Designing a minibinder for a fatty acid-binding protein-like target from Pollicipes pollicipes

Target sequence: MEQVAPMPQLGGTYALAASHNTNACMLALGIGLLTRLVARSAQPTIAVSVVGDHWRFDQAMAARSTVREFDLGVPHRFRRAVDGKEVRSVVTRQGAVLTERAVQNGRTTEIIREFADDQLRITMRISDTELRTLRGISAK

Starting binder sequence: MKTIVVEPPPGRKFTKEEAERILKRAIAFFRALGDEEIARALEEVLKEVREKEPPPEYQPLFWFLQGLLIMANFDN

Here is the predicted structure of the unmutated complex.
Amino acid sequence: MEQVAPMPQLGGTYALAASHNTNACMLALGIGLLTRLVARSAQPTIAVSVVGDHWRFDQAMAARSTVREFDLGVPHRFRRAVDGKEVRSVVTRQGAVLTERAVQNGRTTEIIREFADDQLRITMRISDTELRTLRGISAK
Amino acid sequence: MKTIVVEPPPGRKFTKEEAERILKRAIAFFRALGDEEIARALEEVLKEVREKEPPPEYQPLFWFLQGLLIMANFDN
Repeated sequence: MEQVAPMPQLGGTYALAASHNTNACMLALGIGLLTRLVARSAQPTIAVSVVGDHWRFDQAMAARSTVREFDLGVPHRFRRAVDGKEVRSVVTRQGAVLTERAVQNGRTTEIIREFADDQLRITMRISDTELRTLRGISAK
Repeated sequence: MKTIVVEPPPGRKFTKEEAERILKRAIAFFRALGDEEIARALEEVLKEVREKEPPPEYQPLFWFLQGLLIMANFDN
């Protein structure tokens, strides 16, 4: 009986797409702005490497890069490429979905990364803490 | 090549307040990168958004900026 191979197919290089319904935007804002934004961003990418529970993200954009390595469920730290500020993060996995809780500037964000077919879908959620903080401002 | 899609909730559009916030974040981001030309162009869009509801045609810009800022961890 042969062993089942690991599922390492989440790895690969993913690039941010900018082509969704952009024609009307170019006409309204001027063709040059969106084109300059895309060119200056230098086609943002993330290269994902996975060995077991050990992950590596190589993110590149705007001629800057950020590399981080982490184990699932274990908090790690990295510095933002743009300004060097520290981010603290923990990433968990369920199936093809990574959930990241990231803390920077005293705020927590939750970033959901879903690997499906040839796409990486990213969603950001406001944490319960951020929702309560927004309401707490009104509740003084 | 594989693609990244920053997914809005279905039917969701940036409101005026959300557009102002994302534009301010993007301006700060490009200034941190040292790109004053883009930052100033975005300031002109911000002035327009402050004066009126953003046209629906601006939504692709806002979603592109959102994806960019998330990937840069510059989203707050």

All structures and binding changes here are computed predictions, unconfirmed by measurement.

Problem. The starting binder is the working design. What does F29->K, in its first helix, do?

Solution. The variant is predicted to bind far more weakly and is dropped. Binder F29 rests on target M61 and V82, whereas the lysine version yields no reliable complex. A charge probably suits this nonpolar patch poorly.

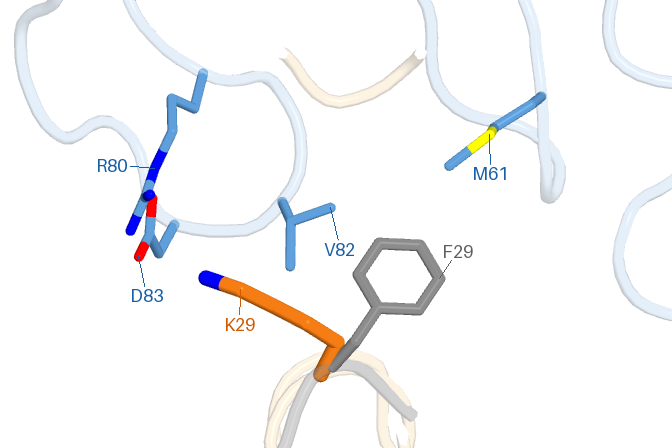
F29->K placed on the earlier pose near target M61 and V82, with the old side chain gray, the new one orange and target residues blue. Throughout, dashed lines are the polar contacts of just the one model drawn; the text goes by what most predictions agree on, which may be fewer bonds.

Problem. How do P60->A, in the binder's third helix, and N73->Y, in its tail, fare together?

Solution. Predicted binding is about the same, so neither is kept. Alanine touches target C25 as proline did. Y73 retains asparagine's contacts with target F78, R80 and Q104, while adding hydrogen bonds to target R68, E100 and R113 and further packing. Binder F30 and M71 lose contacts, so gains and losses may cancel.

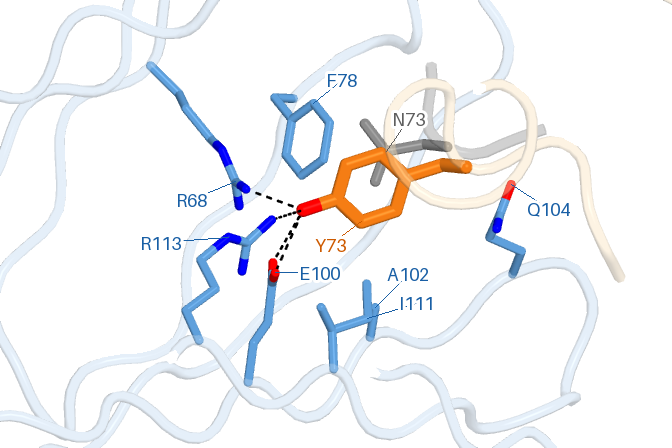
N73->Y with target R68, F78, E100 and R113.

Problem. What follows from K2->F in the binder's strand?

Solution. The predicted effect is strongly negative, and the change is discarded. K2 lies against target Y14 and D118 and hydrogen-bonds to the backbone at target G11 and A15. With phenylalanine, no dependable pose emerges. Losing a flexible, positive side chain beside an aspartate may be responsible.

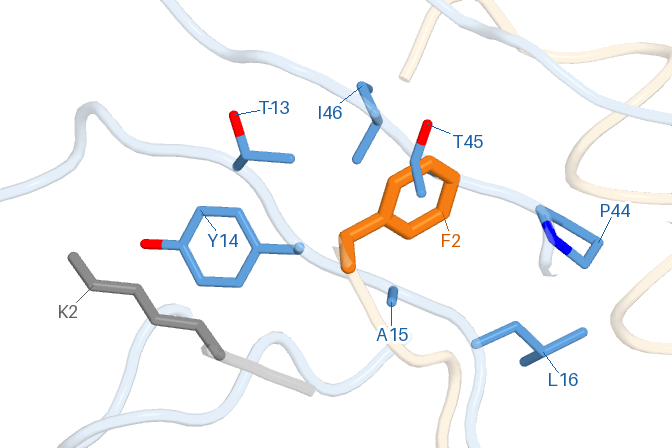
K2->F placed on the earlier pose near target Y14 and A15.

Problem. What about A72->L, at the end of the binder's third helix?

Solution. By the model, this variant is much less likely to bind, so alanine stays. A72 sits against target M61, and the leucine variant cannot be placed with confidence. The larger side chain may not fit.

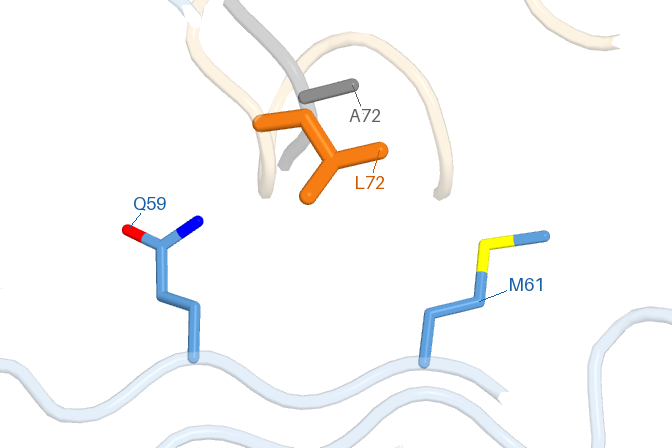
A72->L with target Q59 and M61.

Problem. A variant pairs T3->S in the binder's strand with F64->V in its third helix. How does it compare?

Solution. It is predicted to bind more weakly and is set aside. T3 forms backbone hydrogen bonds with target D118 and L120, but serine only grazes target A15 and A17. F64 meets target L16, L37 and V38, while the shorter valine holds no lasting contact. Either loss could explain the result.

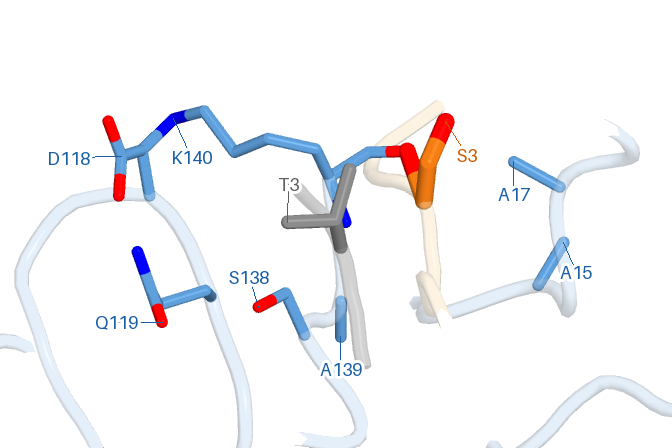
T3->S with target A15, A17 and D118.

Problem. What happens with E7->K, just past the binder's strand, plus L65->N in its third helix?

Solution. The pair is expected to reduce affinity sharply and is not kept. E7 forms a salt bridge with target R121, and L65 leans on target L37. The variant has no trustworthy pose. Charge repulsion and a polar group on a greasy surface are both plausible causes.

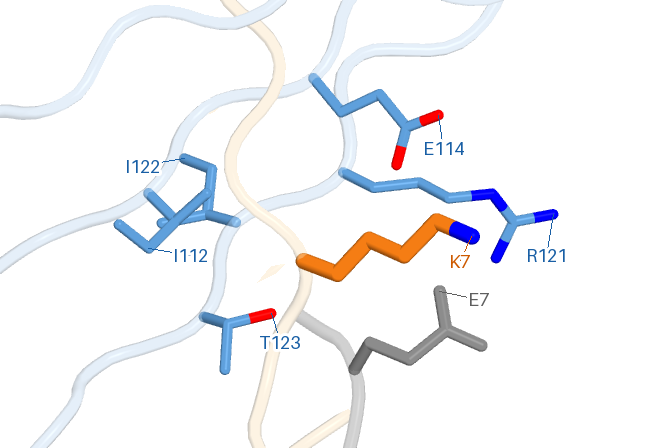
E7->K placed on the earlier pose near target R121.

Problem. How does V5->G affect the binder's strand?

Solution. The predicted effect is negative, so valine remains. V5 touches target Q119 and pairs its backbone with target L120 and I122. Glycine maintains none of this. Valine's branched side chain favors an extended strand, so it probably helps hold those backbone bonds in place.

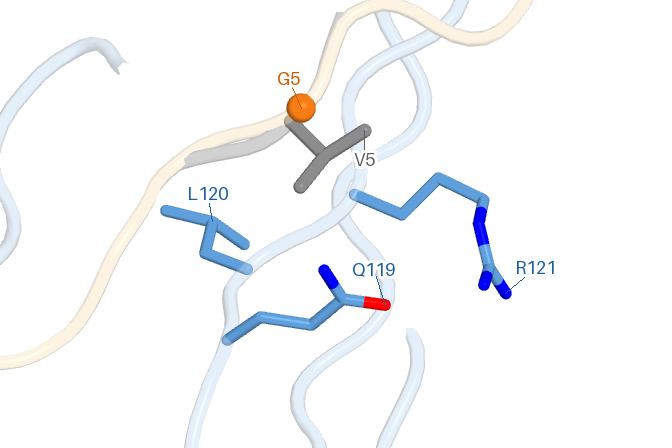
V5->G with target Q119, L120 and R121.

Problem. What does N76->Q do at the binder's C-terminus?

Solution. This variant is predicted to bind more tightly and becomes the working design. Asparagine merely brushes target Q104, N105 and R107. Glutamine settles against target Q104 and R107 and hydrogen-bonds to target R107 and T109. Its extra methylene probably brings the amide within reach.

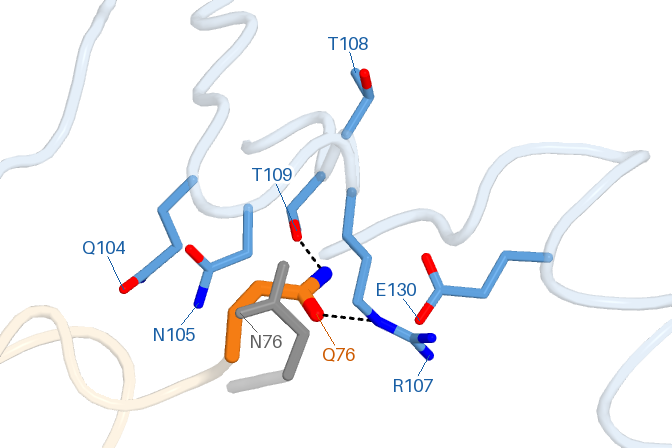
N76->Q with target Q104, R107 and T109.

Problem. With Q76 in place, how does A72->W fare at the end of the binder's third helix?

Solution. A large reduction in affinity is expected, and the change is dropped. Alanine now scarcely reaches target M61 and R80, whereas tryptophan spreads across target Q59, A60, M61, S65, T66 and A81. However, binder F30, L33 and F64 lose contacts. Together with the leucine result, this suggests that bulk here disturbs the wider fit.

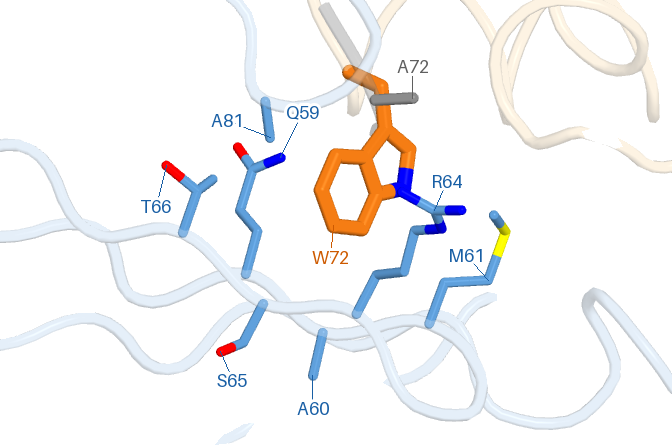
A72->W with target Q59, M61 and T66.

Problem. What is the effect of N73->Q in the binder's tail?

Solution. The model makes this variant far less likely to bind, so N73 stays. Both side chains lie against target F78 and R80, and Q73 adds a backbone hydrogen bond to target R80. Elsewhere, binder F64, Q66 and D75 lose hold of target V38, M124 and T109, respectively. The local contacts do not explain the drop, and size alone is doubtful because the earlier tyrosine variant was tolerated.

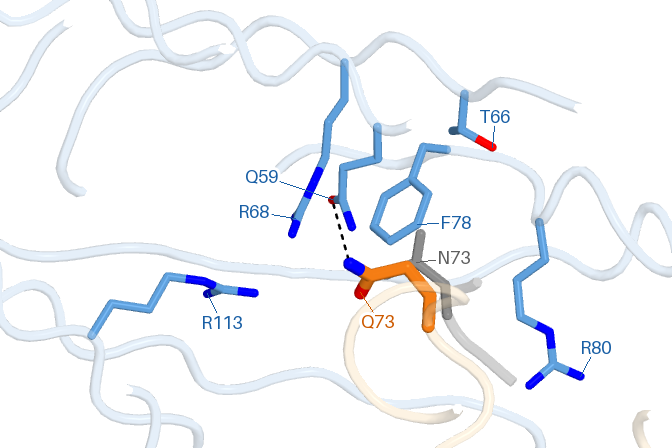
N73->Q with target F78 and R80.

Problem. How do I4->V in the binder's strand and R21->V in its first helix act together?

Solution. The variant is predicted to bind much more tightly, and both changes enter the working design. V4 keeps isoleucine's packing with target Y14, A15, L16 and I122, but gives up target A17, I46 and L120. At binder position 21, arginine's contact with target L134 gives way to valine's with target I126 and E130. Binder K2 also gains a salt bridge to target D118, although the tail's hydrogen bonds to target T109 disappear. Removing a positive charge near target arginines may help, but neither change is tested alone.

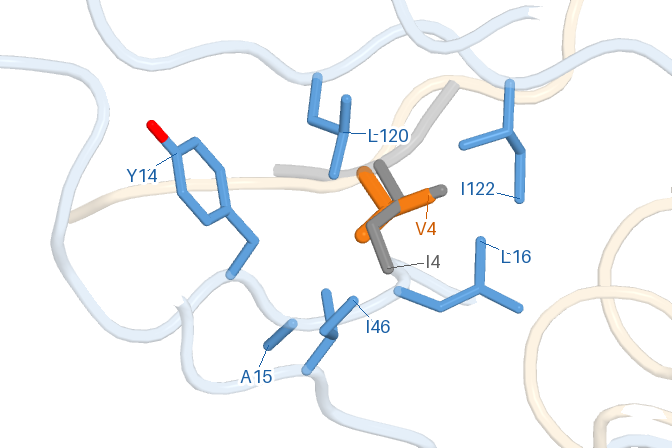
I4->V with target Y14, L16 and I122.

Problem. What does E37->Y do in the binder's second helix?

Solution. Predicted affinity is essentially unchanged, and glutamate is retained. E37 both lies against target R36 and forms a salt bridge with it. Tyrosine preserves only the packing, while binder L42, V45 and E57 lose contacts. The salt bridge appears dispensable.

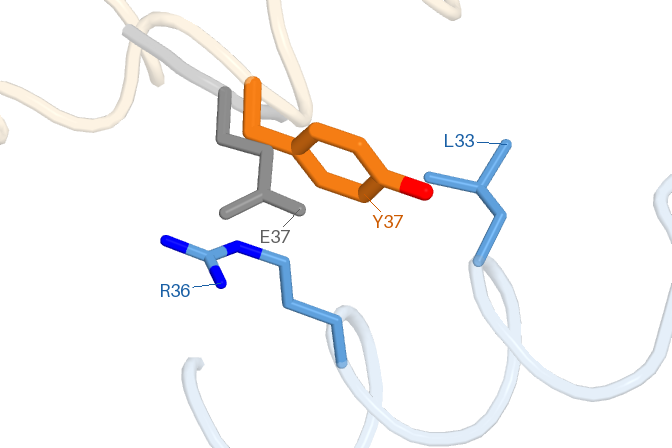
E37->Y with target L33 and R36.

Problem. And E37->L, at the same binder position?

Solution. The predicted effect is neutral, leaving the working design as it is. Leucine also touches target R36 without the salt bridge. Contact with the arginine's side chain seems sufficient, whatever the charge.

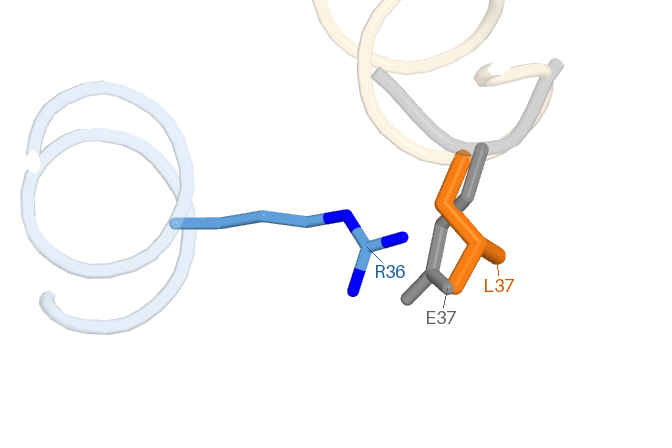
E37->L with target R36.

Problem. How does F74->I fare in the binder's tail?

Solution. Much weaker binding is predicted, so F74 stays. Phenylalanine covers target R80 and V82, but isoleucine reaches only V82. Binder A32, L33 and N73 lose contacts too. An aromatic face can interact favorably with arginine, which may be what isoleucine lacks.

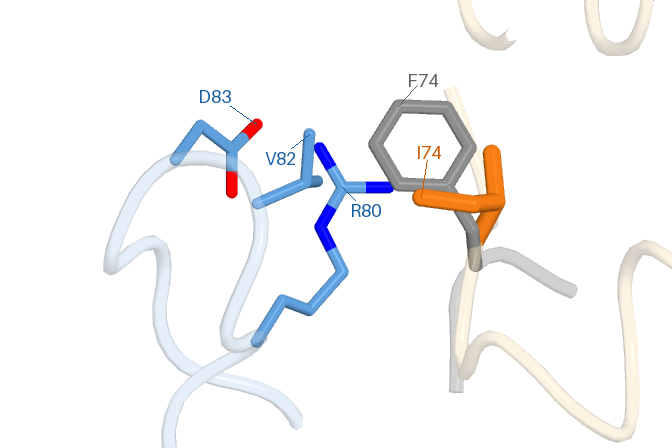
F74->I with target R80 and V82.

Problem. What comes of D75->L, also in the binder's tail?

Solution. The variant is about as likely to bind, by the model, and is not adopted. Both residues touch target I111 and bond to target T109 through their backbone, which may explain the tolerance. L75 adds packing on target T109 and a backbone bond to target Q104, while binder I22 and R25 lose contacts.

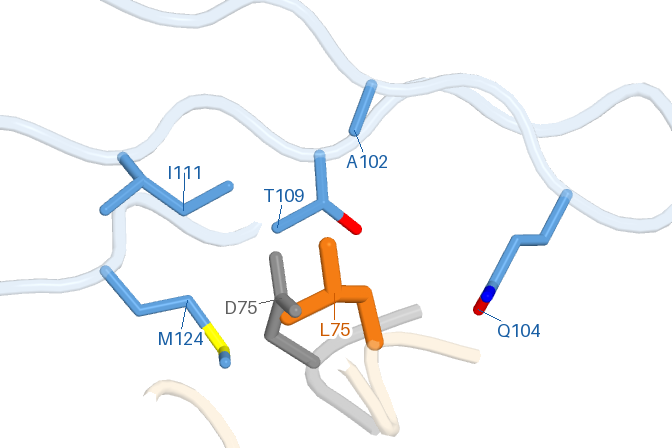
D75->L with target Q104, T109 and I111.

Problem. What happens when V5->E in the binder's strand accompanies R25->G in its first helix?

Solution. The predicted effect is strongly negative, and both changes are dropped. V5's packing with target Q119 and R121 and its backbone pairing vanish, leaving glutamate just skimming target A17. R25, though near the like-charged target R107, makes a hydrogen bond to target T109 and a salt bridge to target E130. Glycine sustains no contact, and the whole binder shifts. Weakened strand pairing would echo V5->G, but either change could contribute.

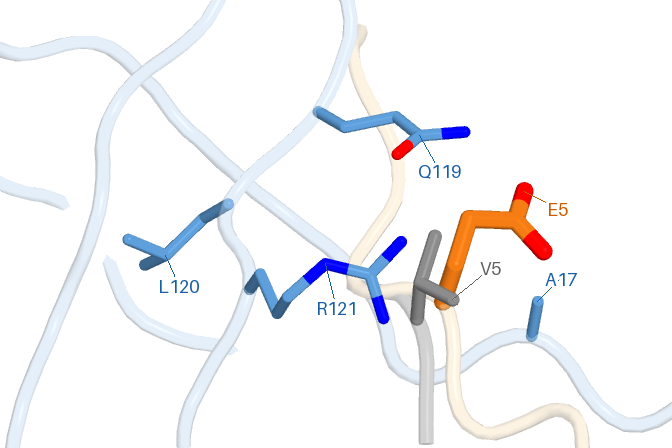
V5->E with target A17, Q119 and R121.

The best design overall carries I4->V, R21->V and N76->Q and is predicted to bind much more tightly than the starting binder.

Final binder sequence: MKTVVVEPPPGRKFTKEEAEVILKRAIAFFRALGDEEIARALEEVLKEVREKEPPPEYQPLFWFLQGLLIMANFDQ

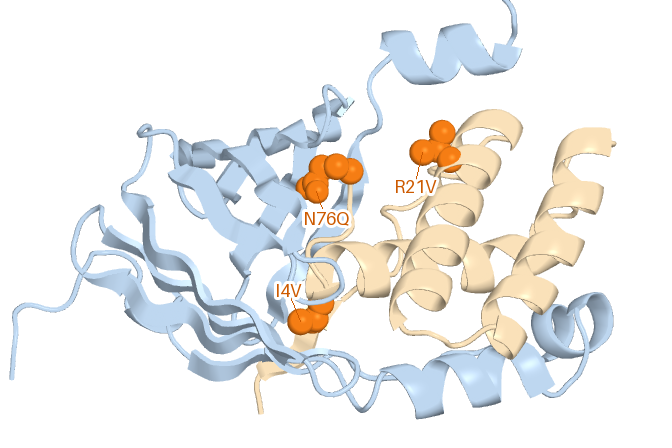
The final complex, with the target pale blue, the binder pale orange and side chains that differ from the start as orange spheres.

The predictions favor a binder strand that pairs with target A15 and D118 to I122, with lysine at binder position 2 and valine at 5. They also favor hydrophobic helix faces, with binder F29 on target M61 and V82, and binder F64 and L65 on target L37. The evidence for F64 and L65 comes only from paired changes, as does that for T3, E7, R25 and the valines at 4 and 21.

Near the binder's C-terminus, the model prefers a small residue at 72, asparagine over glutamine at 73, an aromatic ring at 74 against target R80, and glutamine at 76 near target Q104 and R107. Binder positions 37 and 75 tolerate the uncharged replacements tried. The predictions argue against a charge at 29, bulk at 72, loss of strand pairing, and added contacts that come at the expense of the rest of the interface.